A site that mixes charged and aromatic side chains asks two things of a binder: it must cover nonpolar surface closely, and it must compensate the polar groups from which it displaces water. The site considered here, on the protein NATD1 from jawed vertebrates, presents such a mixture across strands, loops and helices.

The target sequence is: MAQAAQINVLDISTRLRVEHDKKRRQFSIRLNGSHDKAVLLYEYVGKKTVDLQHTEVPEAYRGREIAKHLAKAAMDFVVEEDLKAHLTCWYIQKFVKENPHPQYLERILH

The starting design is a helical minibinder of 76 residues: PSEYYLIKRRFFLMNFEMINKAKTVEEVDKVLKYVEKEINKTDLSKERKDEIIRFIRRDSLFIKDDVLEKLAKANQ

The two are predicted to dock like this:
């Protein structure tokens, strides 16, 4: 039971691998090995401050589960790199409201 | 931060403030049209206005999906 449940979770997780391109300042997920991508874009607006600006998911794959993985990766990055963040993407604001972990909340600039 | 960034951020925040009160797709579209009108009143270049509007329109798609999901859930 636990082994089978872990396999199912890992299978889903390995299909939704979030890639972080620091040069392009984007997080992305390749969808079904196709040319389609879901992306989250950010910019540095200070030395240790980012602005999480835009999330896009192709219409055929539109669902909160895909965008949720991008938002989580972005917030984890903010925490791991000791950054502060403005949230000017509506979806990320929603994500943080639904997942109000103290380590995320302390990083958000209003 | 640049002047463009501050203007862009102001419009994103204005959009969020108004659109979080929207309960229907029609109300989301009304907010979108209002914010686009306000962006067009600025002295920004056409290229920069188009950029801000594009991002706001893409956010509105997520918001419309959220509104529709909430309405469907309320009917269960």

All structures here are modeled, and every effect on binding is a prediction drawn from them, not a measurement. Each mutant is made from, and compared with, the current lead. At first this is the starting design, which has no reliably defined position on the target.

## Mutant 1: R9->T

With R9->T in helix 1, the binder is predicted to bind more weakly, and the change is dropped. Neither design docks convincingly, so contacts cannot explain the difference. Threonine lacks the charge and reach of arginine and is less suited to a helix, any of which might contribute.

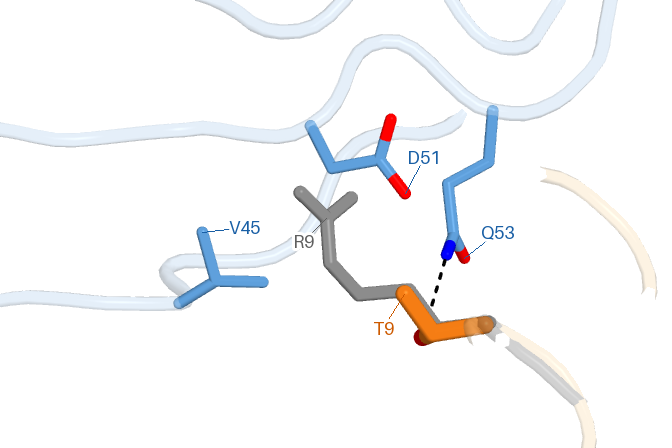
R9->T near target V45, D51 and Q53, with the old binder laid onto the new pose; in the close-ups, old side chains are gray, new ones orange and target residues blue. Here and below, any dashes link polar atoms that lie close in one sampled model; only those that persist from model to model count as bonds in the text.

## Mutant 2: D65->Y

The change D65->Y, in helix 3, also weakens predicted binding. A short acidic side chain gives way to a large, neutral aromatic one. With the binder's placement still uncertain, the cost of losing the charge cannot be separated from that of adding bulk.

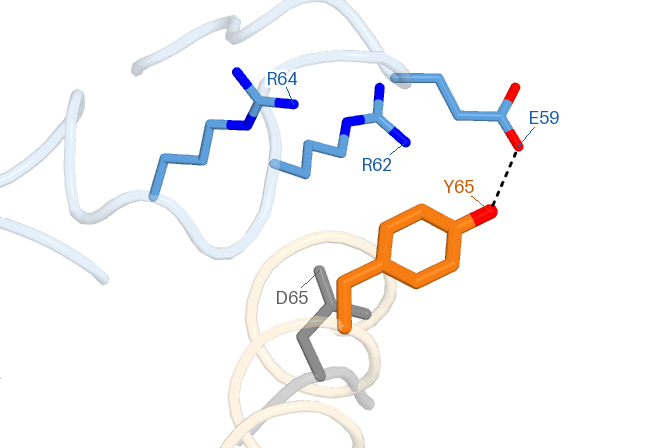
D65->Y, shown with target E59, R62 and R64.

## Mutant 3: D65->W

A mutant carrying D65->W is likewise predicted to bind more weakly than the current lead. There are again no dependable contacts to compare, but the agreement between tyrosine and tryptophan suggests that a large ring is a poor substitute for this acid. The binder keeps D65.

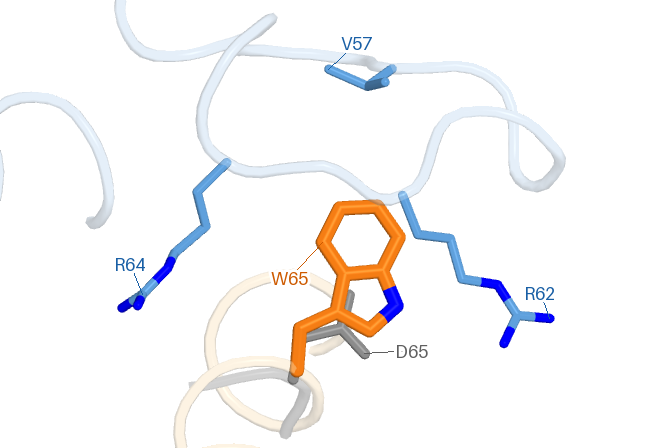
D65->W beside target V57, R62 and R64.

## Mutant 4: F12->Y

After F12->Y in helix 1, the binder is predicted to bind about as tightly as before. The change retains the ring and adds a hydroxyl, which brings no evident benefit and leaves the binding mode unresolved. The starting design remains the current lead.

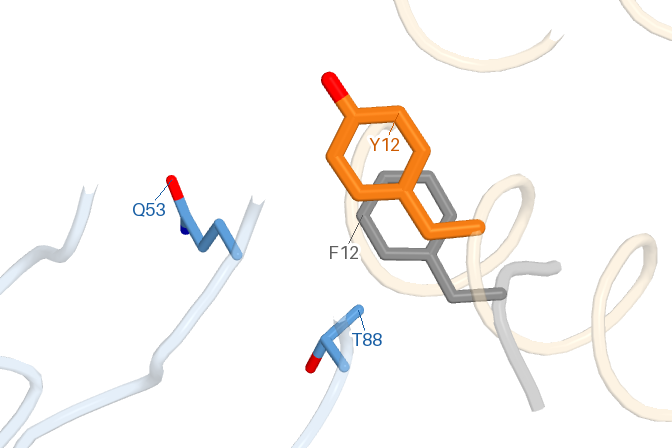
F12->Y with target Q53 and T88.

## Mutant 5: F62->D and D65->Q

Together, F62->D and D65->Q give a mutant that is predicted to bind more weakly, and neither is kept. Helix 3 trades a hydrophobic ring for a carboxylate at one position and an acid for a neutral amide at the other. No trustworthy complex is available to show which matters more.

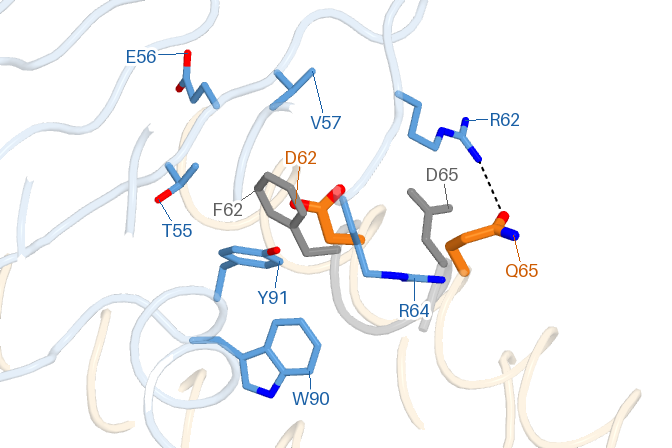
F62->D and D65->Q among target residues including T55, R62, W90 and Y91.

## Mutant 6: I63->R

The I63->R mutant, altered in helix 3, is predicted to bind more tightly and becomes the current lead. The binder now takes a well-defined position, with its R63 lying against W90 in a target helix. Arginine can rest both its aliphatic stem and its flat, charged tip on an indole ring, which may explain the gain, although the earlier isoleucine has no reliable contacts for comparison.

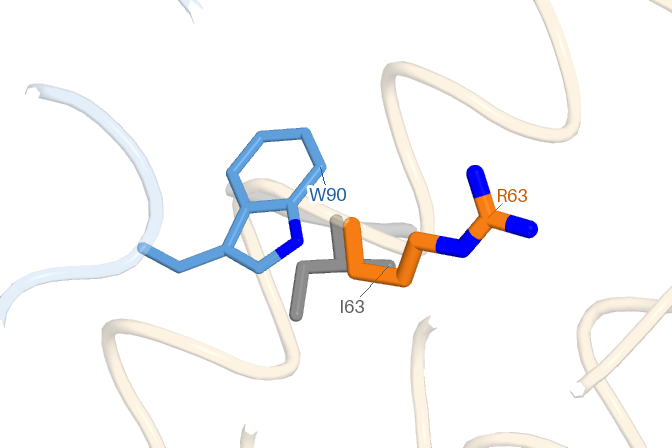
I63->R next to target W90.

## Mutant 7: D65->E

Lengthening an acid through D65->E yields a binder predicted to bind more weakly. In the current lead, binder D65 forms a salt bridge with R62 in a target loop, whereas the mutant cannot be placed with confidence. Since the charge is conserved, side-chain geometry may matter in this background. Aspartate stays.

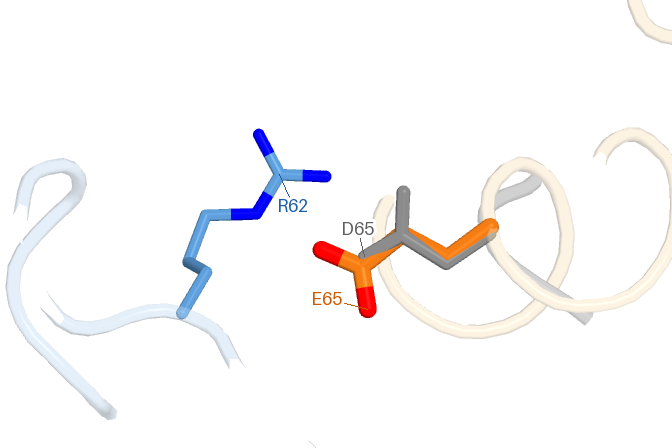
D65->E and target R62, with the mutant laid onto the earlier design's pose.

## Mutant 8: Y5->H and F16->D

When Y5->H and F16->D are combined in helix 1, the binder is predicted to bind far more weakly. Binder Y5 ordinarily touches target V45 and D51 and hydrogen-bonds to the latter, while binder F16 meets target W90 and Q93. The mutant has no settled binding mode and is set aside. Histidine may fall short of the hydrogen bond, and aspartate may be costly to bury beside an indole, but the effects are not separable.

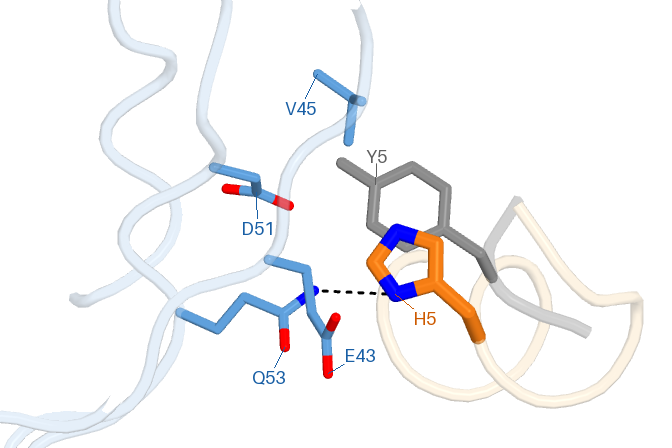
Y5->H with target E43, V45, D51 and Q53.

## Mutant 9: F16->I

With F16->I alone, the binder is predicted to bind far more tightly. Isoleucine preserves the contacts of phenylalanine with target W90 and Q93 and adds the loop residues T88 and C89. Elsewhere, binder L13 now reaches target T88, and binder D59 reaches target C89.

A smaller side chain thus touches more of the target, plausibly because removing the rigid ring lets both helices sit closer to the loop. This mutant, carrying I16 and R63, becomes the current lead.

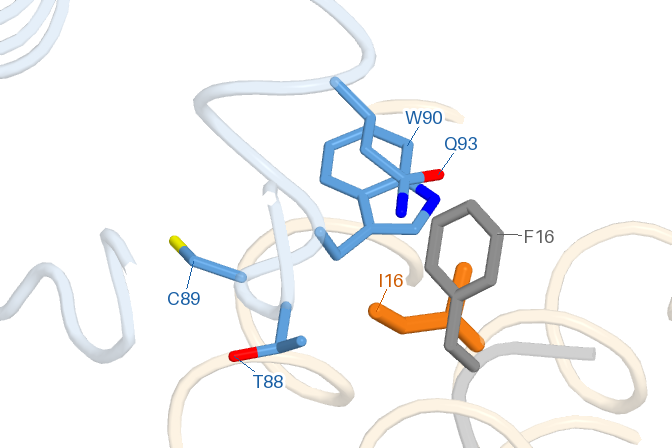
F16->I against target T88, C89, W90 and Q93.

## Mutant 10: D65->W and D66->V

The pair D65->W and D66->V sharply weakens predicted binding and is not retained. In the current lead, these helix 3 residues engage the target differently: D65 pairs with target R62, and D66 rests against target W90. With both made hydrophobic, the binder's placement becomes uncertain. Loss of the salt bridge is a plausible contributor, though valine may impose its own penalty.

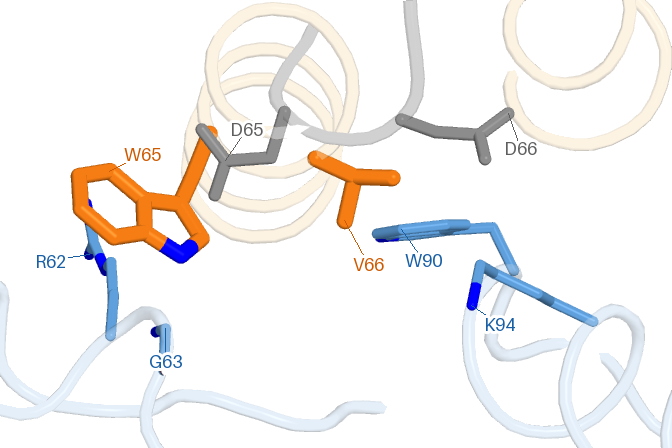
D65->W and D66->V with target R62, G63, W90 and K94.

## Mutant 11: K8->R and F12->L

Introducing K8->R and F12->L into helix 1 produces a mutant predicted to bind more tightly, and both pass into the current lead. Binder R8 keeps the salt bridge that lysine makes with target E43 and adds a hydrogen bond to target Q53, consistent with the broader hydrogen-bonding capacity of a guanidinium group. Binder L12 contacts target T88, as phenylalanine does. On helix 3, binder R54 also gains a hydrogen bond to target H54. The new polar contacts may account for the benefit, but neither change can be credited alone.

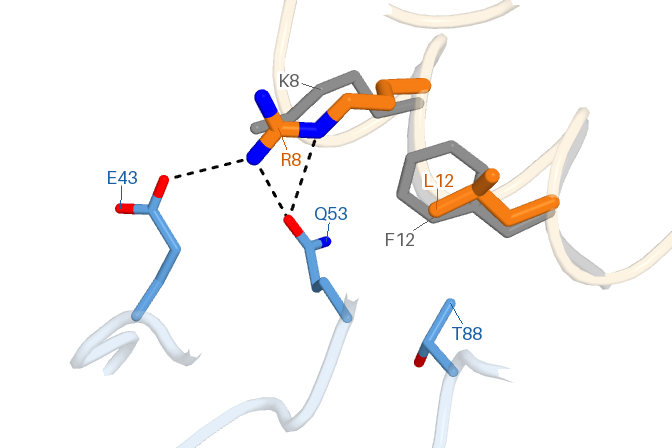
K8->R and F12->L alongside target E43, Q53 and T88.

## Mutant 12: D65->E

On this background, a D65->E mutant is predicted to bind about as tightly as the current lead, which keeps its aspartate. Either acid forms the salt bridge with target R62. The contrast with mutant 7 suggests that an interface better supported by helix 1 can accommodate the extra methylene group.

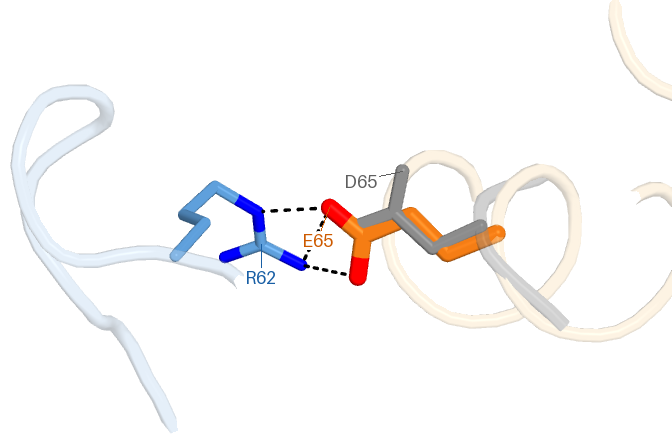
D65->E opposite target R62.

## Mutant 13: L13->F and D59->F

A binder with L13->F in helix 1 and D59->F in helix 3 is predicted to bind far more weakly. In the current lead, L13 lies against target T88, while D59 contacts target C89 and W90 and hydrogen-bonds to the W90 backbone. The mutant no longer docks reliably and is discarded. A phenylalanine side chain cannot make that hydrogen bond, and either new ring might crowd the target loop.

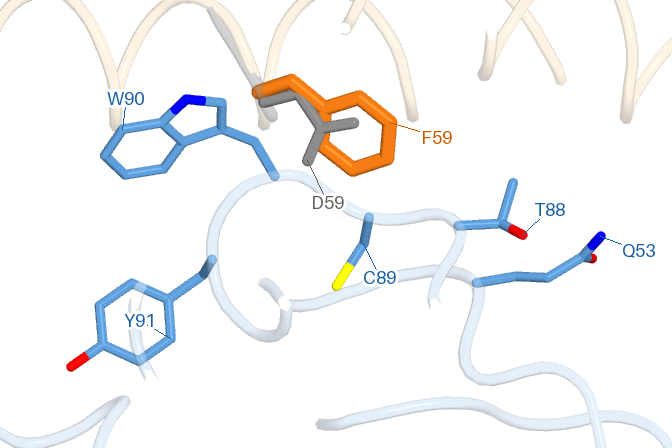
D59->F with target Q53, T88, C89, W90 and Y91, the mutant being laid onto the earlier design's pose.

## Mutant 14: I16->F

The reversion I16->F is predicted to make the binder bind more weakly. Phenylalanine still meets target W90 and Q93 but gives up T88 and C89. The hydrogen bond from binder R54 to target H54 also disappears, as does the contact of binder D59 with target C89. These losses support the inference that a ring at position 16 disturbs the seating of helix 3 as well. Isoleucine is retained.

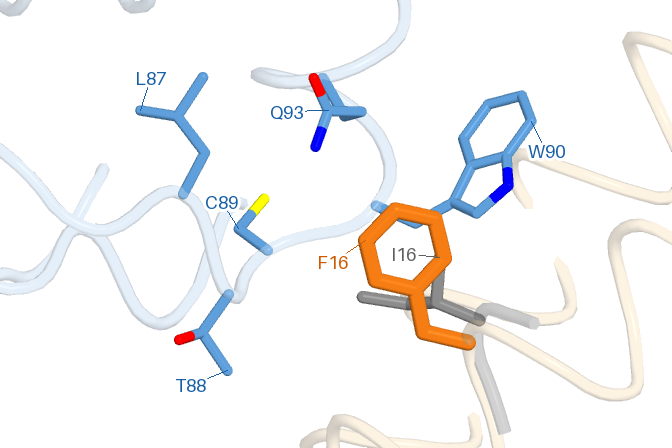
I16->F near target L87, T88, C89, W90 and Q93.

## Mutant 15: R9->N and D66->S

Much weaker binding is predicted for R9->N combined with D66->S, so neither is carried forward. From helix 1 of the current lead, R9 forms a salt bridge with target D51, hydrogen-bonds to target H86 and leans on target T88. From helix 3, D66 touches target W90. The mutant lacks a dependable placement. Short, neutral asparagine is unlikely to fill all the roles of arginine, but the share due to serine is unknown.

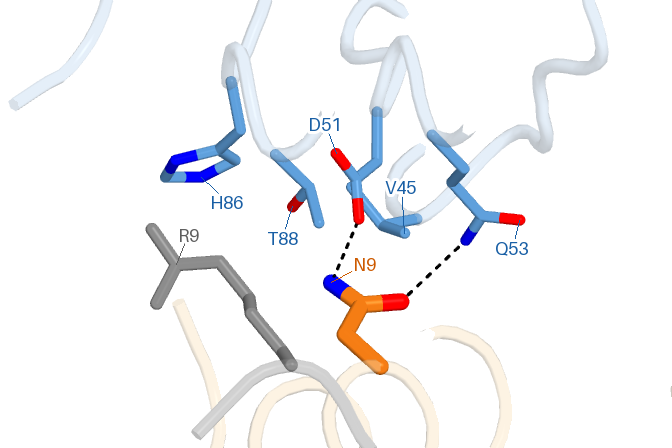
R9->N with target V45, D51, Q53, H86 and T88.

## Mutant 16: R9->Q

The single mutant R9->Q is predicted to bind more weakly, and arginine stays. Glutamine hydrogen-bonds to target D51, but the salt bridge is gone, along with the contacts to target H86 and T88. Polarity alone therefore seems insufficient at binder position 9. A need for both length and positive charge would also fit the threonine and asparagine mutants.

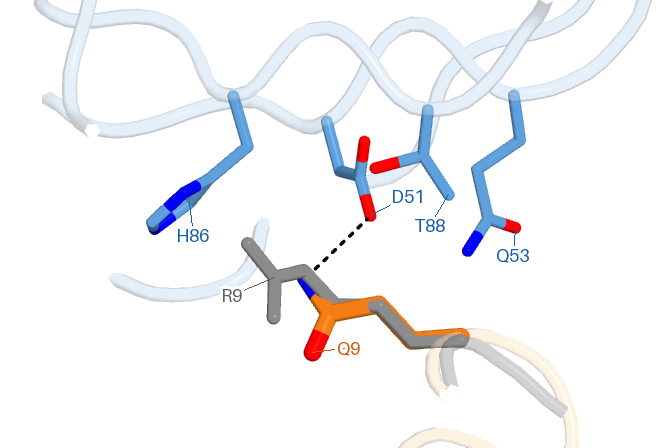
R9->Q beside target D51, Q53, H86 and T88.

## The resulting design and its interface

The best design of the series is mutant 11, which differs from the start by K8->R, F12->L, F16->I and I63->R. It is predicted to bind far more tightly than the starting design, through a confidently modeled interface.

Its sequence is: PSEYYLIRRRFLLMNIEMINKAKTVEEVDKVLKYVEKEINKTDLSKERKDEIIRFIRRDSLFRKDDVLEKLAKANQ

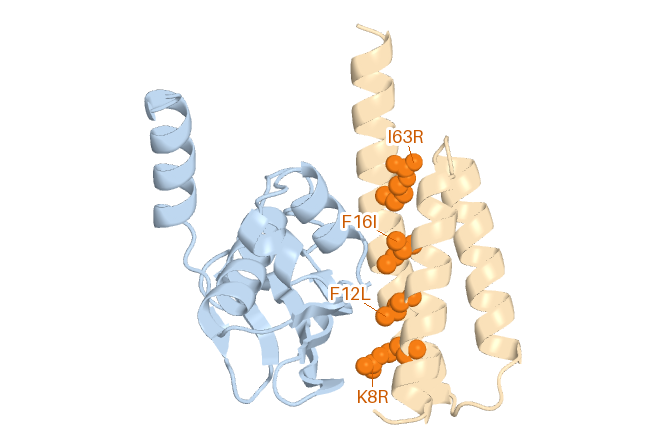
The whole final complex, with the target pale blue, the binder pale orange and the side chains that differ from the start as orange spheres.

The predictions favor a binder whose helix 1 meets the target strands with long, hydrogen-bonding side chains. Binder Y5 and R9 engage target D51, and binder R8 links target E43 and Q53, with the most direct evidence supporting arginine at position 9. Farther along, aliphatic side chains suit the target loop: binder L12, L13 and I16 gather around target T88, and isoleucine is clearly preferred to phenylalanine at position 16.

Target W90 draws contacts from both helices, including binder I16, I19, N20, D59, F62, R63 and D66. Here the predictions favor arginine over isoleucine at position 63, and they are consistent with keeping an aromatic ring at 62 and small acids at 59 and 66, although those residues are changed only in pairs. Helix 3 also pairs charges, with binder R54 facing target E56 and an acid at 65 facing target R62, where aspartate is the safer choice across backgrounds. Binder F55, R58 and L61 add packing whose importance is untested.

The predictions argue against shorter, neutral residues at binder position 9, phenylalanine at 16 and large aromatics at 65. More tentatively, they disfavor burying an acid at 16 or adding bulk at 13 and 59, where a close fit to the target loop appears to matter more than extra hydrophobic surface.